Engineer: The site is a mostly helical surface where greasy side chains lie among charged and polar ones, so a binder must cover the former without stranding the latter. It belongs to a tail fiber assembly protein from Enterobacter asburiae.

The target sequence is: MENNDIYFSKSNNTFYLYDLKPRYDLAGTWPPDAVLVSSEVYNEFTSEPPSGKVRGGDENGMPAWVDTPVQPNSELRKAELASLSNSYKEETYLLNMAWLAASVNDGDSEQPKKTIVEAQLDALKLKFQNDRAAIIAKYPV

The starting nanobody, numbered sequentially along its chain, is: QVQLVESGGGLVQAGGSLRLSCAASGSIFSSNSMGWYRQAPGKQRELVAAIIHYVITLYADSVKGRFTLSRDNAKNTVYLQMNSLKPEDTAVYYCNVIGRANYWGQGTQVTVSS

Backbone model:
Amino acid sequence: MENNDIYFSKSNNTFYLYDLKPRYDLAGTWPPDAVLVSSEVYNEFTSEPPSGKVRGGDENGMPAWVDTPVQPNSELRKAELASLSNSYKEETYLLNMAWLAASVNDGDSEQPKKTIVEAQLDALKLKFQNDRAAIIAKYPV
Amino acid sequence: QVQLVESGGGLVQAGGSLRLSCAASGSIFSSNSMGWYRQAPGKQRELVAAIIHYVITLYADSVKGRFTLSRDNAKNTVYLQMNSLKPEDTAVYYCNVIGRANYWGQGTQVTVSS
């Protein structure tokens, strides 16, 4: 029978399935602080946190709801701008690869045409500019 | 923040099919590029399919021709149709906004037996 036990790692703040442990062991990535948790605990702490809380670990290495750290607007703005920049970078990379693929793999029915990709790059740039302005307005410093 | 819920995983034999669903609260899909990712045990999470601004779909080479990403904006749901499944496709599958690293759901487990 499959062992479907679930473990929590406080240091990684995430859960691991025991039946996949041999793969983690091969990669050297099974957490040494893994603690067995019930399916009820797993379901609770992978659900939406209560207002003002985030998942963390208690002194026994078990999941627990802890207070969301209070951060000033300057830190919140910085974090949201970084996330936006990462999204824009990844979207741009993917569209550039699609443009290149359209140039090389003509005839693939699932490849977008270059003109469509170029239009999406233009739309993405405008969206990035607008989203950046909105984040700055949301977190005045 | 934004809550994304993956479902539709399961155990399937090689050559079989599954359809994964990604549902969101709110209007996340109308303003964002969405992706399906997978993480095999002991490996890093990788992008397998993406839809950019609701028009362009892109696929990892390892799944091209077998996986199809689609969107239903009326239901705020993104789907991943997975055909001709192989044991190498075994992983936890996640959906997320492209480039967002600060939130991941539970994912949905896909296990392909040989």

Analyst: Every structure and binding outcome here is computed, not measured.

Engineer: Take Y54->L in the binder's CDR2 with G99->S in CDR3. Y54 has no consistent contact, while G99's backbone hydrogen-bonds to target N86 and E90.

Analyst: This design comes out far behind the parent in the prediction, with no reliable pose. Glycine may allow a close approach or a backbone bend that serine resists, but either mutation could be responsible.

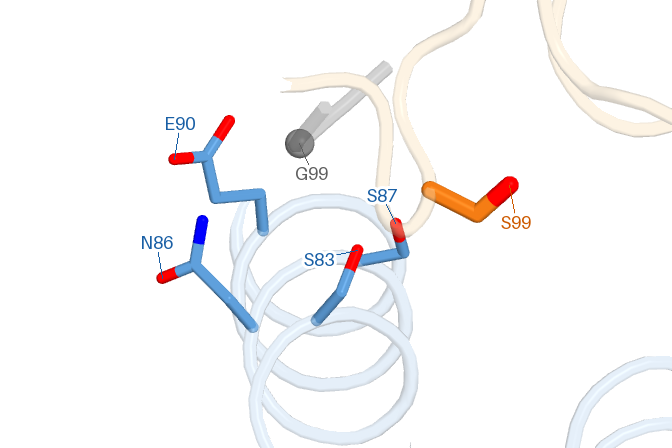
G99->S overlaid on the parent's pose near target N86, S87 and E90, with the old side chain gray, the new orange and target residues blue. Here and below, any dashes link polar atoms that lie close in one sampled model; the discussion ignores those that don't recur across predictions.

Engineer: What about V55->G and I98->G? V55 grazes target I116 and Q120. I98 rests against E90 and E91, its backbone hydrogen-bonded to S87.

Analyst: The prediction puts it far behind and cannot place it confidently. Two glycines remove packing surface and probably loosen both loops.

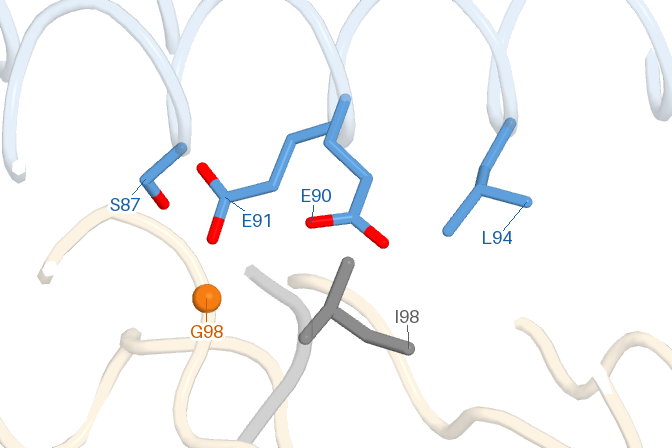
I98->G beside target S87, E90, E91 and L94.

Engineer: Next, H53->Y, where the histidine lies against target K127, plus G99->L at that hydrogen-bonding glycine.

Analyst: It comes out far behind, without a dependable pose. Leucine may crowd CDR3 against the helix, so this says little about tyrosine itself.

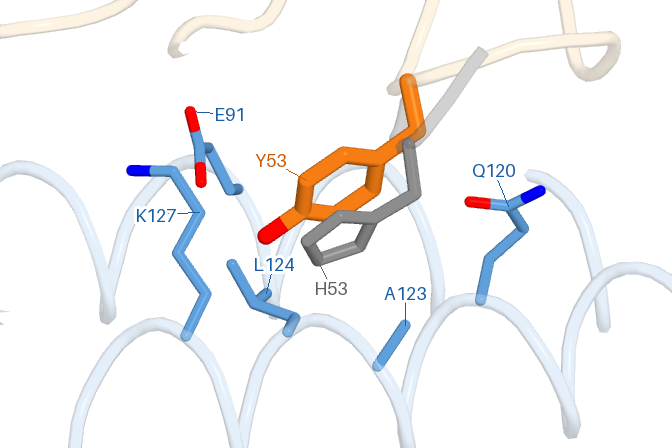
H53->Y near target Q120, A123, L124 and K127.

Engineer: And S33->F with L58->W? S33, in CDR1, touches and hydrogen-bonds to target E91, and L58 meets L94 and A98.

Analyst: The pair falls far behind in the prediction, and no clear binding mode emerges. Phenylalanine cannot hydrogen-bond to the glutamate as serine does, and tryptophan may be too large for the leucine's spot.

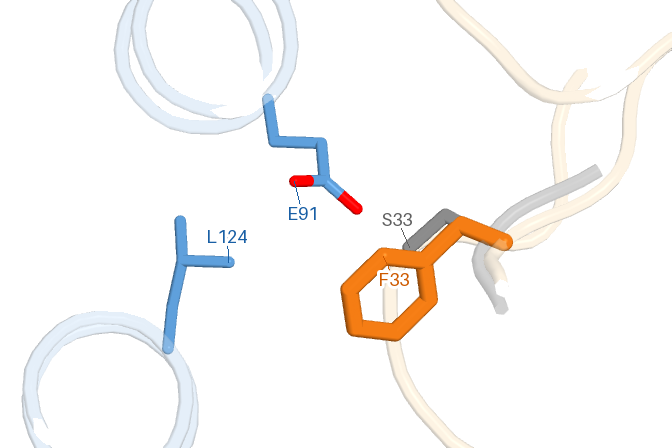
S33->F overlaid on the parent's pose near target E91 and L124.

Engineer: Consider Y59->I and G99->Q. Y59 makes no lasting contact, whereas G99 has its bonds to target N86 and E90.

Analyst: Far behind the parent, with an uncertain pose. Glutamine's polarity offers no rescue, suggesting that space or backbone shape matters at 99, though Y59 could also support the fold.

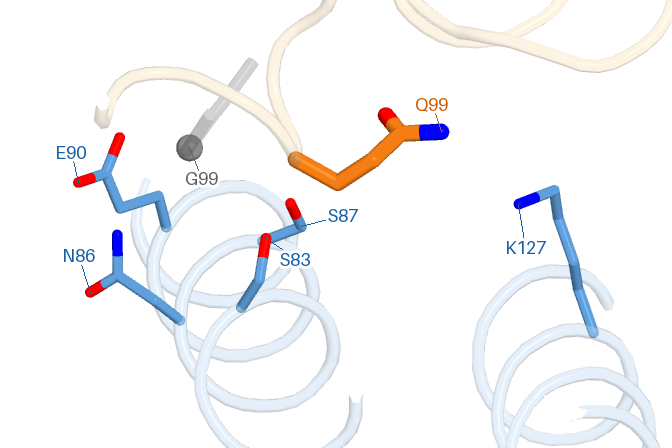
G99->Q overlaid on the parent's pose near target N86, S87, E90 and K127.

Engineer: L58->V shortens the side chain on target L94 and A98, and G99->R adds a positive charge at the glycine bonded to E90. How does that fare?

Analyst: It lands far behind in the prediction, lacking a trustworthy pose. Valine may not reach the hydrophobic patch, and arginine's bulk may outweigh any attraction to the glutamate.

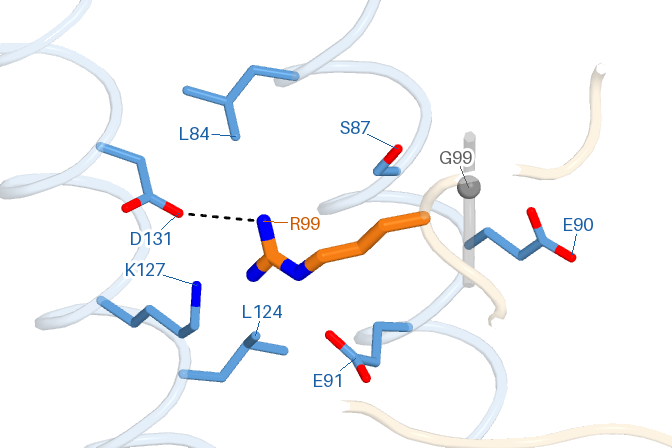
G99->R near target S87, E90, E91, K127 and D131.

Engineer: Now I98->P with R100->L. I98 contacts target S87, E90 and E91, while R100 only brushes S87.

Analyst: The parent stays far ahead, and this design finds no settled position. Proline restricts the backbone and lacks an amide hydrogen, which could disrupt CDR3. Losing arginine's charge may also matter.

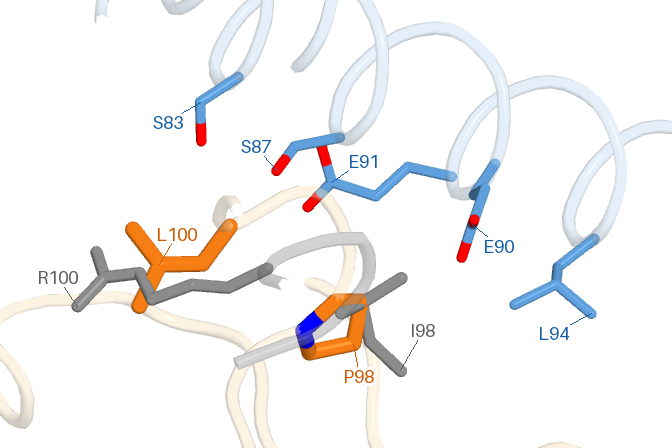
I98->P and R100->L overlaid on the parent's pose near target S87, E90 and E91.

Engineer: Then L58->I, at the contact with target L94 and A98, together with R100->S, at the light touch on S87?

Analyst: That comes out behind, by a plain rather than a large margin, and its pose is unreliable. Isoleucine keeps leucine's size and greasiness, so I suspect the arginine's loss, although its sparse contacts don't explain it.

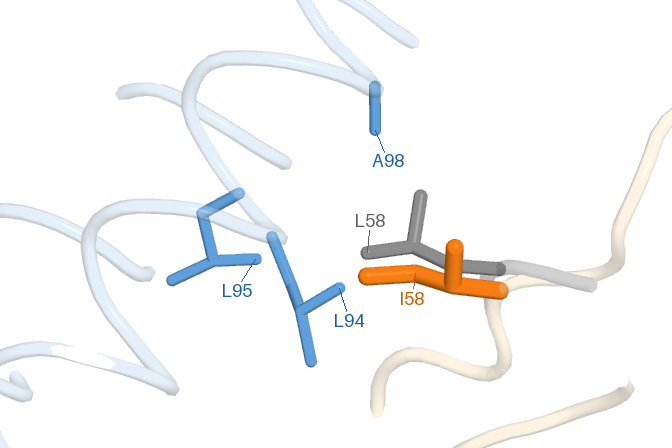
L58->I beside target L94, L95 and A98.

Engineer: What of S31->E and G99->L? S31's backbone hydrogen-bonds to target K127, and G99's to N86 and E90.

Analyst: The prediction leaves it far behind, with no convincing pose. Glutamate might pair with the lysine, but any benefit could be masked by leucine at 99. None of the mutations so far carries forward.

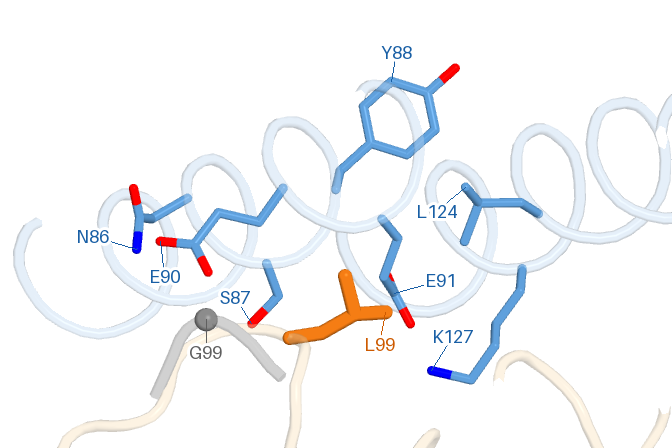
G99->L overlaid on the parent's pose near target N86, S87, E90 and K127.

Engineer: Take I52->F, H53->W and Y54->L together. I52 sits on target L94 and L95, H53 on K127, and Y54 has no regular partner.

Analyst: This design comes out ahead in the prediction and becomes the parent. F52 keeps both leucines and adds target E91 and Q120. W53 lies on Q120 and A123, while L54 meets A119 and Q120, hydrogen-bonding to the latter through its backbone. The bond to K127 passes from binder S31 to N32.

Broader coverage of the helix around Q120 is the likely reason, though the three mutations share the credit. Y54->L is evidently tolerable here, which casts more suspicion on its earlier partner, G99->S.

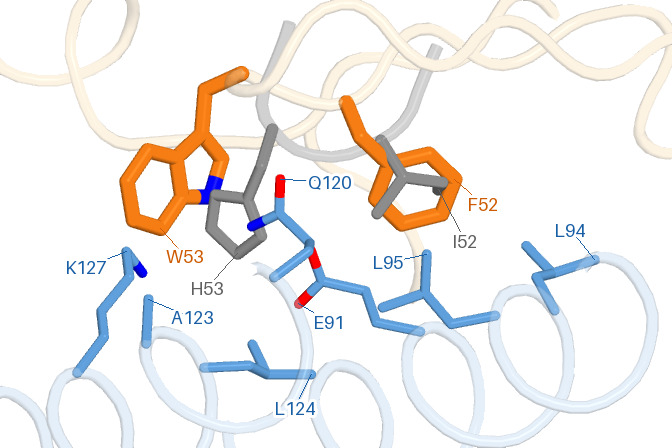
I52->F and H53->W near target E91, L94, L95, Q120 and A123.

Engineer: On that parent, what do S31->T and L58->I do? S31 now just skims target K127, and L58 still covers L94 and A98.

Analyst: They move the design ahead in the prediction, and both are kept. T31 and I58 touch what their predecessors did, while binder W53 gains a backbone hydrogen bond to target Q120. Branching near the backbone may adjust the loops, but the local contacts don't explain the gain. Since L58->I also appears in a design that falls behind, its context seems to matter.

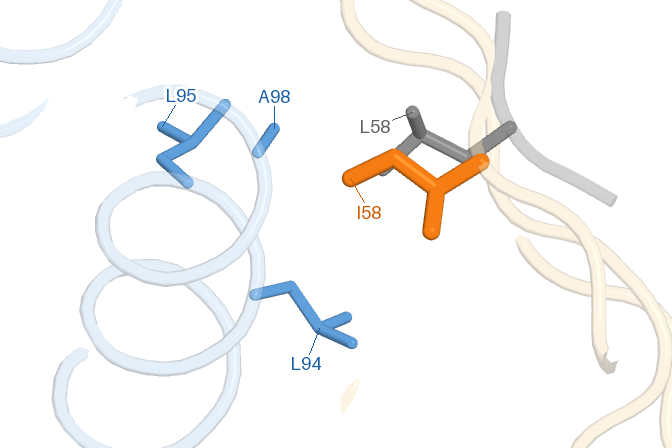
L58->I next to target L94, L95 and A98.

Engineer: Next come F52->I and G99->S. F52 spans target E91, L94, L95 and Q120, and G99's backbone bonds to N86.

Analyst: Here the design drops far behind, and the pose becomes doubtful. Isoleucine at 52 gives a defined pose in the starting design, so serine is the stronger suspect, though losing the ring may add to the cost.

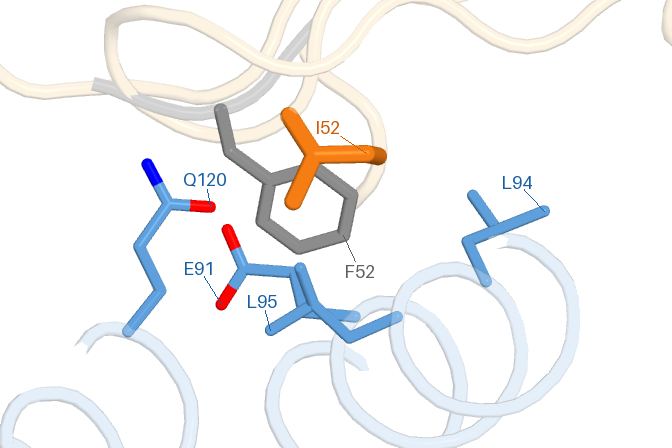
F52->I near target E91, L94, L95 and Q120.

Engineer: How about V97->L and I98->K? V97 scarcely reaches target S87. I98 bonds to S87 through its backbone and leans on E90 and E91.

Analyst: It comes out ahead in the prediction, giving a new parent. K98 lies along S87 and E91 and forms a salt bridge with E90, while L97 has no persistent contact. Binder Y37, in the framework, now touches and hydrogen-bonds to E90, and I58 adds target L95.

Some contacts go: position 98's backbone bond, N32's bond to K127, S33's packing on E91 and F52's on L94. Lysine plausibly suits this acidic spot by combining a carbon chain for packing with a positive tip, but L97 could contribute indirectly.

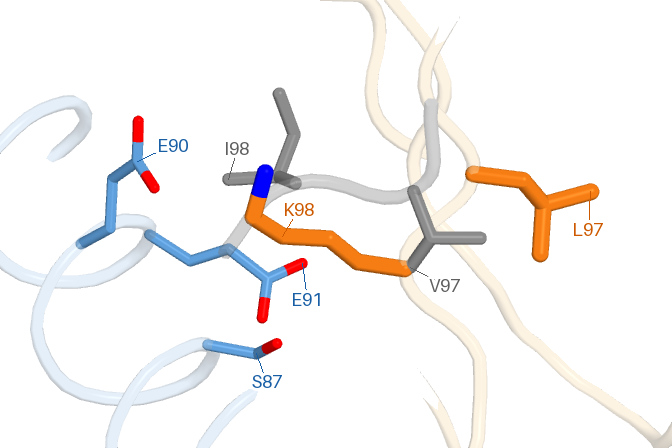
I98->K and V97->L near target S87, E90 and E91, with the old binder overlaid on the new pose.

Engineer: What happens with N32->L, L54->N and I58->E? N32 is marginally in touch with target K127. L54 contacts A119 and Q120, including its backbone bond, and I58 covers L94, L95 and A98.

Analyst: The prediction sets it far behind the parent, with no credible pose. Burying glutamate against leucines is probably costly, and asparagine gives up a nonpolar contact, though the effects can't be separated.

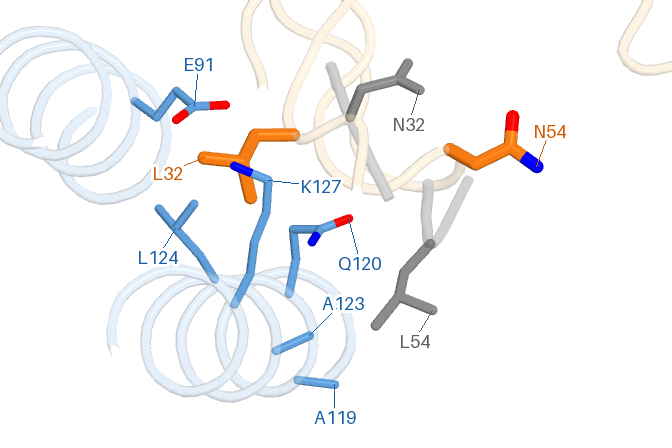
L54->N and N32->L overlaid on the parent's pose near target A119, Q120 and K127.

Engineer: And W53->L, L54->V and R100->T? W53 stretches over target Q120, A123, L124 and K127, and L54 over A119 and Q120, both with backbone bonds to Q120. R100 now lies against D131, A134 and I135, with a salt bridge to D131.

Analyst: This design finishes far behind and has no secure pose. All three side chains shrink, which likely uncovers much of that helix, and threonine cannot supply the salt bridge.

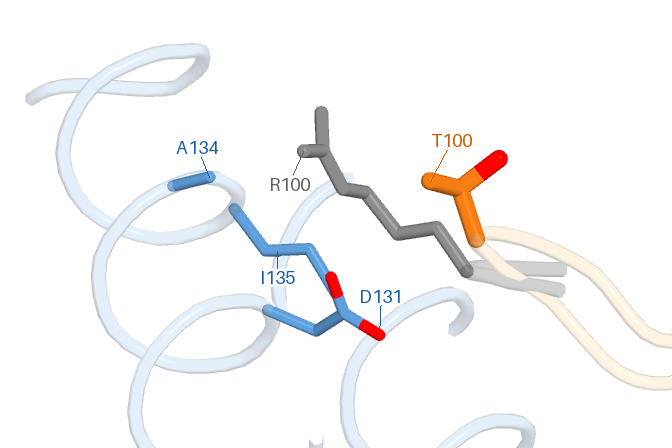
R100->T overlaid on the parent's pose near target D131, A134 and I135.

Engineer: So which design is best overall?

Analyst: The one carrying S31->T, I52->F, H53->W, Y54->L, L58->I, V97->L and I98->K. It comes out far ahead of the start in the prediction, with moderate confidence in the modelled interface.

Its sequence is: QVQLVESGGGLVQAGGSLRLSCAASGSIFSTNSMGWYRQAPGKQRELVAAIFWLVITIYADSVKGRFTLSRDNAKNTVYLQMNSLKPEDTAVYYCNLKGRANYWGQGTQVTVSS

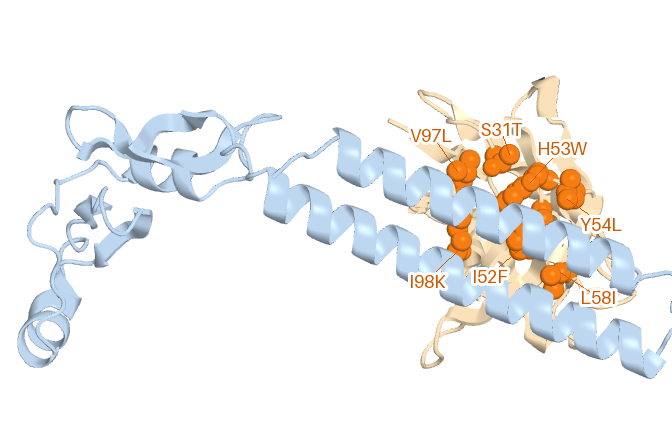
The whole final complex, with the target pale blue, the binder pale orange and side chains that differ from the start as orange spheres.

Engineer: What does this target want from a binder?

Analyst: The predictions favor a hydrophobic CDR2: aromatic F52 and W53, with L54 beside them, around target Q120, and I56 reaching L95, P112, I116 and V117. Medium-sized aliphatic side chains at binder 47 and 58 cover the patch around target L94. The acidic residues get complementary partners: binder K98 and Y37 for E90, S33 for E91, and R100 for D131. Position 99 is best left as glycine, whose backbone bonds to target K127 in the final model.

Every design that replaces G99 or R100 falls behind. So do those with glycine or proline at 98, phenylalanine at 33, tryptophan, valine or glutamate at 58, or smaller side chains at 53 and 54 together. Each carries more than one mutation, so these are predicted risks to avoid, with no single change proven responsible.